Designing a minibinder against a Flavobacteriales SMI1-KNR4 cell-wall protein

The target was an SMI1-KNR4 cell-wall protein from Flavobacteriales, or possibly one domain of it. The binder was a 91-residue protein with three helices.

Target sequence: MNIEYLLQTKENPSLNGFINKGFSLDKIKKIEQTFNAGKEFPKAFREFLFLAGDFNNWGFDDIEGIVELQQYAKEDLEMAGQKITKPFFAFSVLDSIYNIILLDEVGSDPKVYLLMPFLAQEGSQPLLKANNWNFSELINESIRRIKNNIPF

Starting binder: RRRRRRRRRSERRFLRWLIRQIAKFIENQPGASAAQIKAFLKNTVRVEIDFHHVDPRSVLKIADKLLAFLTDRAGQSPAAIIAELQDFLRR

Modelled complex:
Amino acid sequence: MNIEYLLQTKENPSLNGFINKGFSLDKIKKIEQTFNAGKEFPKAFREFLFLAGDFNNWGFDDIEGIVELQQYAKEDLEMAGQKITKPFFAFSVLDSIYNIILLDEVGSDPKVYLLMPFLAQEGSQPLLKANNWNFSELINESIRRIKNNIPF
Amino acid sequence: RRRRRRRRRSERRFLRWLIRQIAKFIENQPGASAAQIKAFLKNTVRVEIDFHHVDPRSVLKIADKLLAFLTDRAGQSPAAIIAELQDFLRR
């Protein structure tokens, strides 16, 4: 696969003893069949799966964890009485707040959004809000922080 | 009651995720020291907090418990640590 967006991931295959592990193109196509109706994911996310989808050195879930997140998001939306009409794919979660990409947005390096079912139910936040990162920027910043041991 | 249940669900998902990441780190780096595992945890937790715009206090409490777990087991082999983490996940 030609790498255009996740060059920092390609150039840092090993950080702090963590070695990235990606998927074959055949496996990525199977994931796309299941979650994107056979359409390709945005190029930057395909690069993530290829370089680091099975294991990554910046702390995202592996793809088994990411697959679970889709079900968790559906459960949380249902429990919160919230509905989303845009096709999305979640790739991380904390405190029932999800980082997602929208699968119907044009662009190879998608914007990252926060999906917040329970905060929306409470009225304190919208259901969907821009996270101020695109996908490659979020990955690059994760790598930068790990390389520099930036504390909490 | 629903808020407590949602909070417990979220904390259990986060703890499970952290334990899975530690187990994968140890499998990836069998010679890892406790200090390396702690550094990984700190960075991973920090990334998750910042990118989800979450109040860190409750999340850091869970992470501190896992750091204490690793400190108590600093002399154990990586295989023993993995087995304990996998057993903890099954509970």

The site on the target included an acidic helix (Glu68, Glu75, Asp76), loops carrying Phe18, Phe55 and Asp61, strands around Leu94 and Asn99, and a patch formed by Trp133, Leu138 and Arg145. All structures and binding effects described here were computed, not measured. Each mutant was compared with the parent sequence, meaning the best design up to that point. Residues belong to the binder unless assigned to the target.

Mutant 1. Ala23Ile, in helix 1, left predicted affinity essentially unchanged. Neither side chain made lasting contact with the target, so the added bulk had nothing to grip. The starting sequence remained the parent.

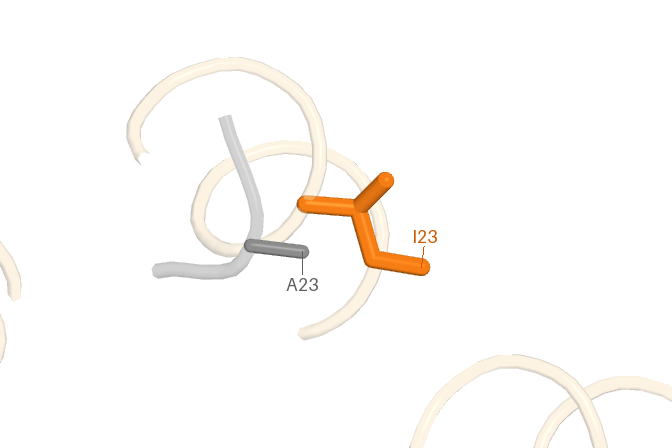
Ala23Ile, with no target residue near enough to draw; close-ups show the old side chain in gray, the new in orange and target residues in blue. Only one of the repeated predictions is pictured each time, with dashes for its possible hydrogen bonds; the text counts only contacts that most of the models share.

Mutant 2. The predicted effect of Ser10Glu was neutral, and it was not kept. This helix 1 serine had hydrogen-bonded to target Asp95. Glutamate bonded to target Ser96 instead, but put a negative charge beside that aspartate, so gain and cost may have cancelled.

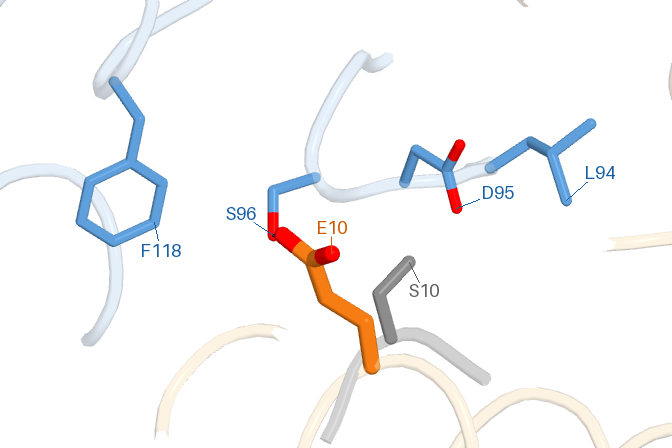
Ser10Glu with target Leu94, Asp95, Ser96 and Phe118.

Mutant 3. With Lys24Tyr, predicted affinity fell, and the parent was retained. From helix 1, the lysine had rested against target Phe55, hydrogen-bonded to the backbone of target Asp54 and formed a salt bridge with target Asp62. Tyrosine kept only the Phe55 contact. The charged tip of the lysine probably mattered in these acidic surroundings.

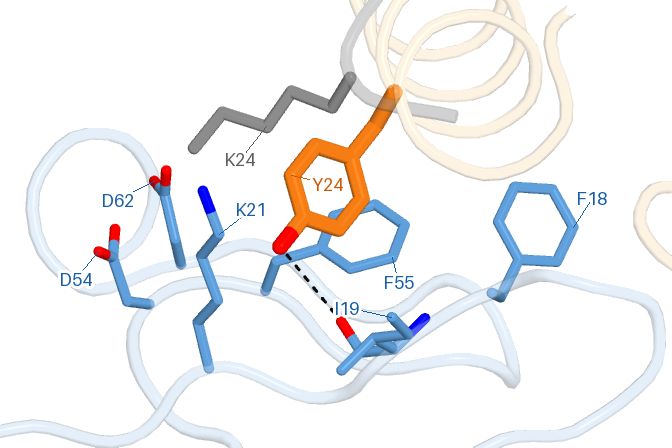
Lys24Tyr with target Phe18, Asp54, Phe55 and Asp62.

Mutant 4. Leu60Phe, in helix 3, ranked level with the parent and was dropped. Leucine had only grazed target Phe152, and the new ring found no consistent partner.

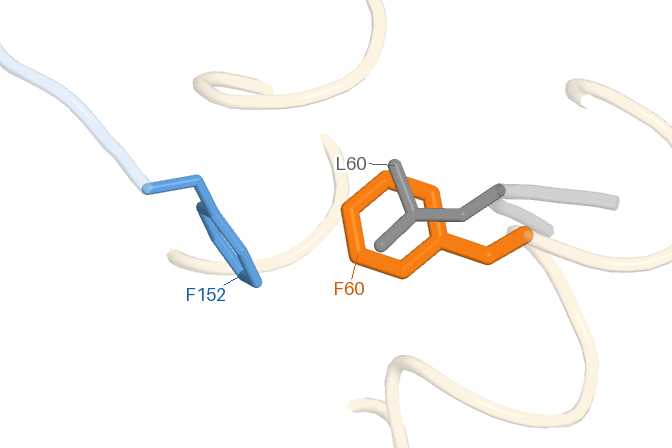
Leu60Phe beside target Phe152.

Mutant 5. Leu41Phe made no real difference to predicted affinity and was not adopted. This helix 2 position stayed off the target with either residue. Elsewhere, Arg20 gained a salt bridge with target Asp62 and Gln29 reached target Ile19, without evident benefit.

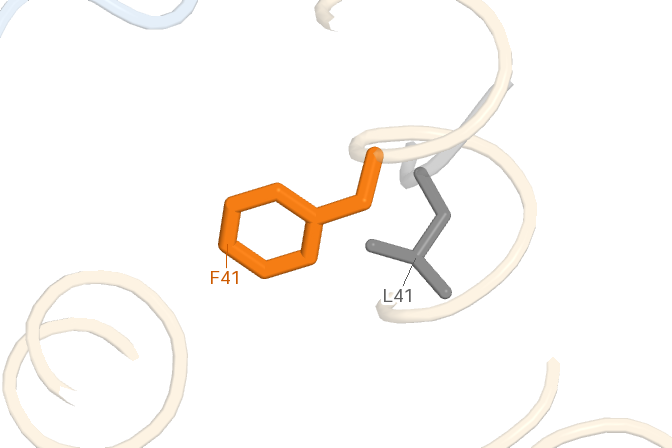
Leu41Phe, with no target residue close enough to show.

Mutant 6. For Trp17Phe, in helix 1, the predicted effect was neutral, so tryptophan stayed. Its hydrogen bond to target Asp61 gave way to ring contacts with target Phe60 and Asp61. Lys24 lost its salt bridge, while Phe40 reached target Phe55. This looked like an even exchange of polar contacts for packing.

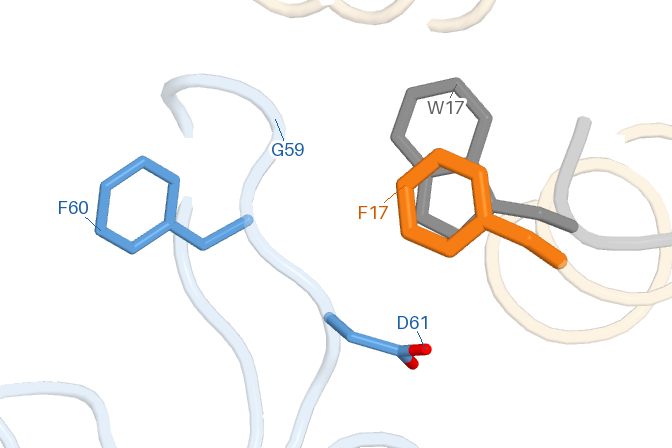
Trp17Phe with target Gly59, Phe60 and Asp61.

Mutant 7. Predicted affinity rose sharply with Phe51Ile, which became the parent sequence. In helix 2, phenylalanine had lain against target Trp133, Leu138, Glu141, Ser142 and Arg145. Isoleucine kept the hydrophobic partners, Trp133 and Leu138, and gave up the polar ones. The backbone hydrogen bonds to target Asn99 and Asn131 survived.

Along the same helix, Phe40 now touched target Phe55 and Thr44 touched target Trp58. The ring may have been too large for this spot, with the compact, branched side chain letting the helix sit better.

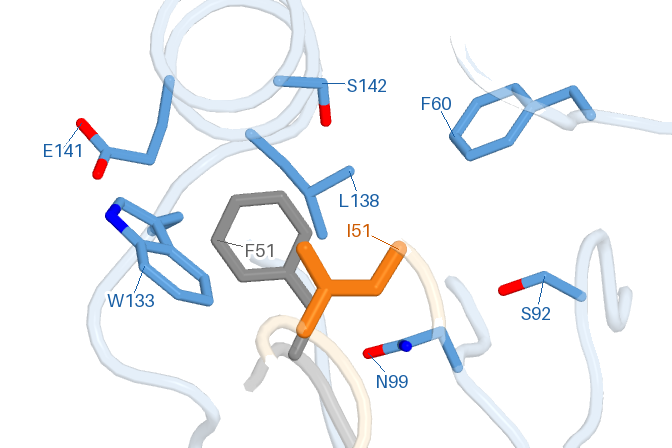
Phe51Ile with target Phe60, Asn99, Trp133, Leu138, Glu141 and Ser142.

Mutant 8. Val54Glu ranked far lower and was discarded. Valine, in the loop after helix 2, had nestled against target Leu94 and Asp95, whereas glutamate held no stable contact. Nearby, Ile51 lost target Trp133 and His52 lost target Tyr98. A carboxylate is a poor partner for both leucine and aspartate, and it plausibly unsettled the neighboring residues too.

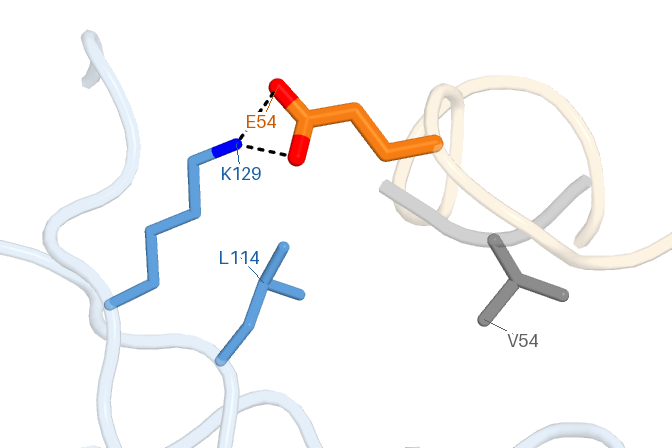
Val54Glu with target Leu114 and Lys129, the old binder superimposed on the new pose.

Mutant 9. Arg6Val/Arg9Tyr/Asn28Trp/Val54Asn had a strongly negative predicted effect and was rejected. The mutant could not be placed on the target with confidence, so its contacts are unknown.

In the parent's helix 1, Arg6 had hydrogen-bonded to target Gln121, Arg9 had paired with target Glu75 and Asp76, and Asn28 had bonded to the backbone of target Ile19. Loop residue Val54 had covered target Leu94. The changes put widely separated contacts at risk, and none could be blamed alone.

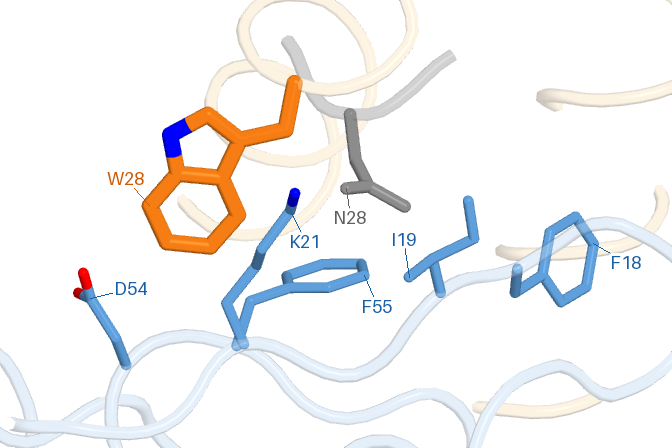
Asn28Trp with target Phe18, Ile19, Lys21, Asp54 and Phe55.

Mutant 10. Predicted affinity held steady with Val47Ile, and the parent stood. This helix 2 residue still lay against target Ser142 and Ile146 and now also reached target Trp58. There was apparently room for an extra carbon, but little to gain from it.

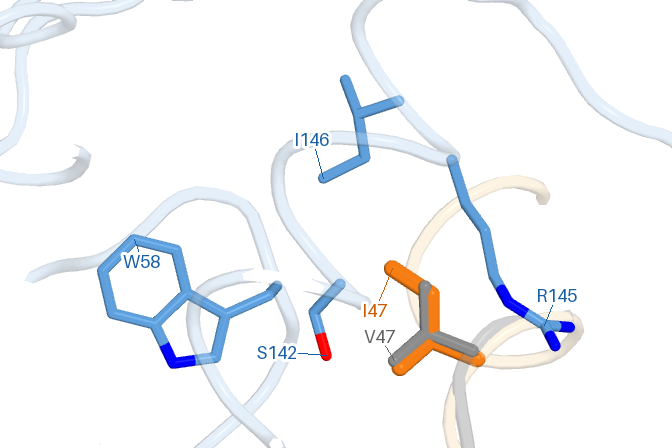
Val47Ile with target Trp58, Ser142, Arg145 and Ile146.

Mutant 11. Phe25Ala ranked higher and became the new parent sequence. The helix 1 phenylalanine had touched target Phe18 and Phe55, while alanine touched only Phe18. However, Gln29 gained contact with target Gly17, Ile37 with target Phe18, and Arg6 formed a salt bridge with target Glu122.

Some polar contacts were lost, including the salt bridge from Lys24 to target Asp54. One reading is that the target's aromatic loops had enough bulk already, and removing the ring let neighboring binder residues approach.

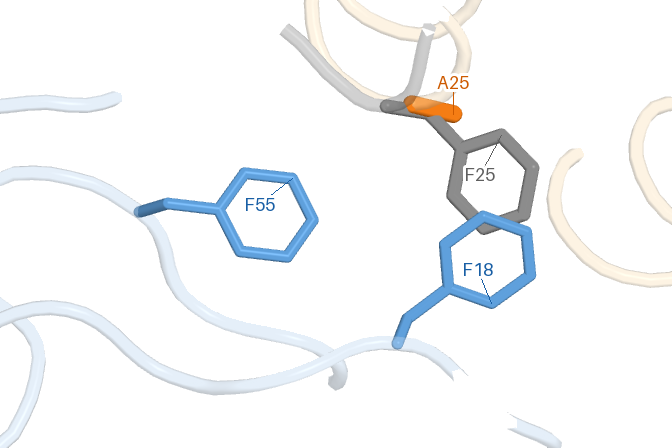
Phe25Ala with target Phe18 and Phe55.

Mutant 12. Glu48Gln, in helix 2, was neutral for predicted affinity and was left out. Glutamate had only skimmed the target around Gly59 and Leu94. Glutamine hydrogen-bonded to the backbone of target Trp58 and met target Gly59, but these contacts brought no net gain.

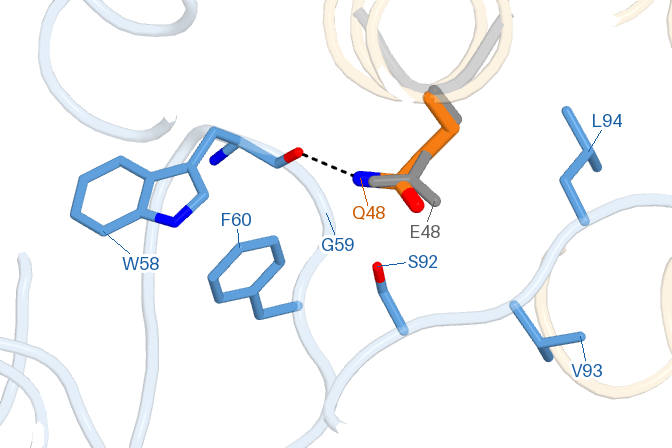
Glu48Gln with target Trp58, Gly59, Phe60 and Leu94.

Mutant 13. Glu48Ala also ranked alongside the parent, which was retained. Alanine merely brushed target Leu94, and Ser58 gained a hydrogen bond to target Asp95. With glutamate, glutamine and alanine performing alike, this side chain seemed to contribute little.

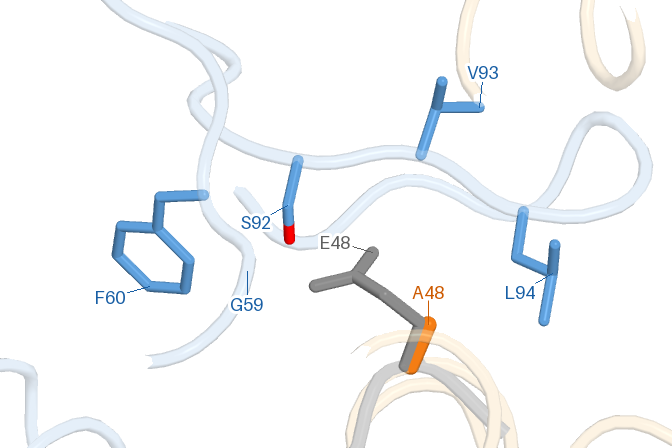
Glu48Ala with target Gly59, Phe60, Ser92, Val93 and Leu94.

Mutant 14. Predicted affinity was much lower for Gln29Ser/Ile51Tyr/His52Ser/Val54Met, and it was set aside. In the loops, Ser29 kept the hydrogen bond to the backbone of target Gly17, and Met54 kept valine's partners.

The bigger differences lay in helix 2. Tyr51 gained hydrogen bonds to target Leu138 and Ser142 but lost target Trp133 and the backbone bond to target Asn131. His52 had been hydrogen-bonded to target Ser92, Val93 and Asn99, whereas serine only touched target Leu94. Losing that network and restoring a ring at position 51 were plausible causes, though the changes were not separated.

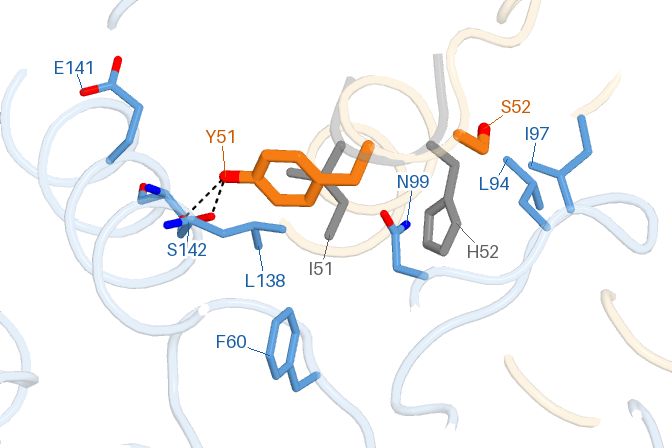
Ile51Tyr and His52Ser with target Phe60, Leu94, Ile97, Asn99, Leu138 and Ser142.

Mutant 15. Arg3Thr/Arg9Met/Arg16Tyr/Lys24Pro, all in helix 1, ranked far lower and was not carried forward. Arg3 had been only marginally near target Glu122, and threonine made no lasting contact. Met9 lost the salt bridges to target Glu75 and Asp76, and Tyr16 traded one with target Glu68 for contact with target Tyr72.

Pro24 still touched target Phe55, but proline tends to disrupt helices. Either that or the loss of positive charge facing an acidic surface could explain the result.

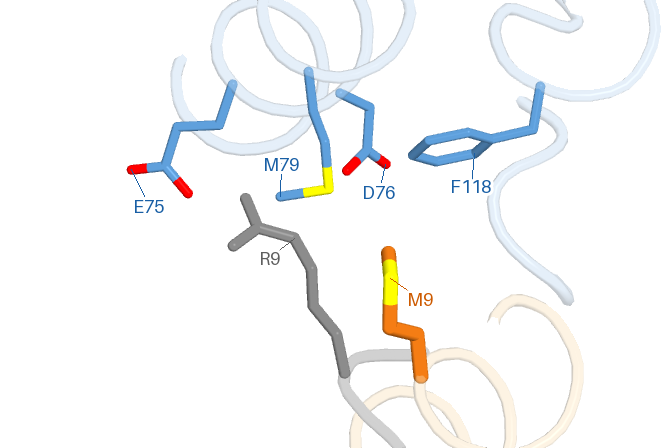
Arg9Met with target Glu75, Asp76, Met79 and Phe118.

Mutant 16. Val47Lys left predicted affinity about where it was, so valine stayed. Lysine swapped target Ser142 and Ile146 for target Trp58, Gly59, Phe60 and Phe152, and hydrogen-bonded to the Gly59 backbone. Meanwhile, Thr44 and Ile49 lost contacts. As with isoleucine, the position appeared tolerant, here perhaps because a flexible side chain could find other partners.

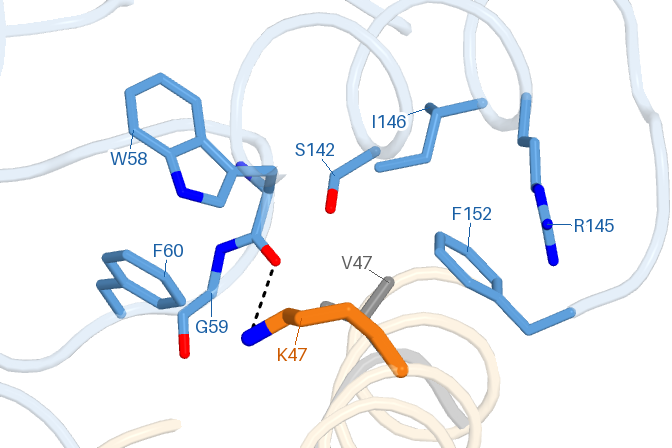
Val47Lys with target Trp58, Gly59, Phe60, Ser142, Ile146 and Phe152.

Mutant 17. The predicted effect of Trp17Ser/Gln21Ile/Ala34Ile/Asp50Tyr was positive, and it became the parent sequence. In helix 1, Ser17 hydrogen-bonded to target Asp61, where tryptophan had rested against target Gly59. Ile21 made firmer contact with target Asp61 than glutamine had, and Lys24 regained its bonds to target Asp54.

In helix 2, position 34 stayed off the target. Tyr50 gave up aspartate's salt bridge to target Arg145 but lay against that residue and target Trp133 and Glu141. A ring can suit such flat or long side chains, although the gain could not be assigned to any single change.

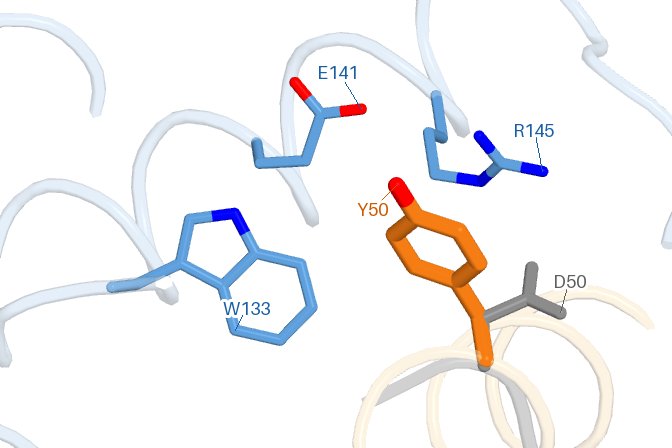
Asp50Tyr with target Trp133, Glu141 and Arg145.

Mutant 18. Arg3Lys produced no appreciable shift in predicted affinity and was not kept. Near the start of helix 1, arginine had formed a salt bridge with target Glu122, which lysine scarcely reached. That peripheral pairing was apparently dispensable, at least with the charge preserved.

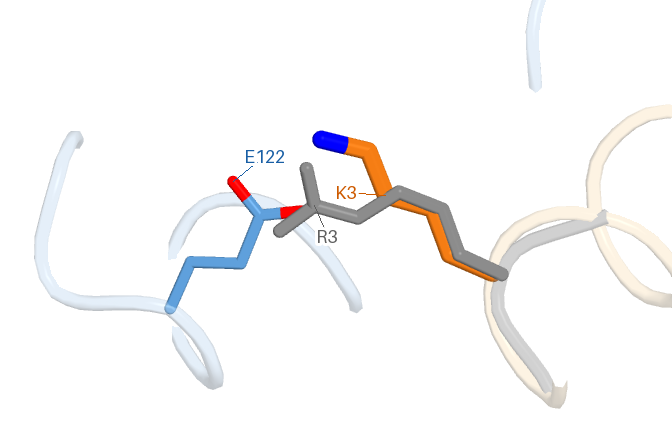
Arg3Lys beside target Glu122.

The best design overall was mutant 17, which carried Trp17Ser/Gln21Ile/Phe25Ala/Ala34Ile/Asp50Tyr/Phe51Ile relative to the start. Its predicted affinity was far higher than that of the starting binder, and its interface was modelled with confidence.

Final binder: RRRRRRRRRSERRFLRSLIRIIAKAIENQPGASIAQIKAFLKNTVRVEIYIHHVDPRSVLKIADKLLAFLTDRAGQSPAAIIAELQDFLRR

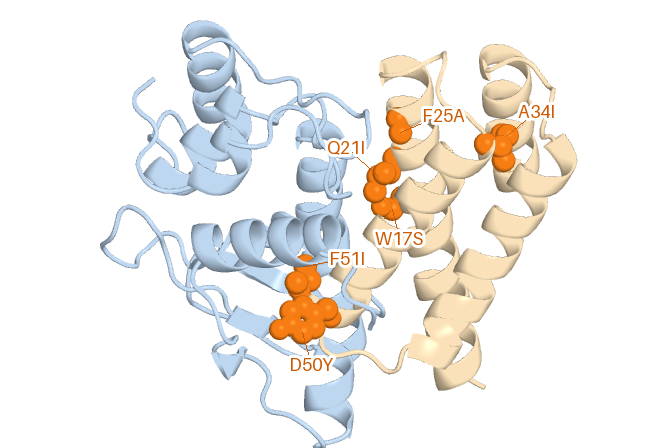
The final complex, with the target in pale blue, the binder in pale orange and side chains that differ from the start as orange spheres.

For this target, the predictions favored an interface centered on the end of helix 2 and the following loop. Position 51 did best with a compact hydrophobic side chain against target Trp133 and Leu138, and position 54 with valine against target Leu94. Between them, His52 hydrogen-bonded to the target's strands, although it was never changed alone.

Along helix 1, the predictions favored lysine at 24 near target Asp54 and Asp62, and a small residue at 25 against target Phe18. Arginines at 9, 13, 16 and 20 matched the target's acidic helix, though none was tested singly. Ser17, Ile21 and Tyr50 had support only as part of a group. Positions 47 and 48 were tolerant, and added bulk at 23, 41 or 60 brought nothing.

The predictions argued against large rings at 24, 25 or 51, a negative charge at 54, and combinations that stripped arginines from helix 1 or removed His52. The clearest single gains in predicted affinity came from making a side chain smaller.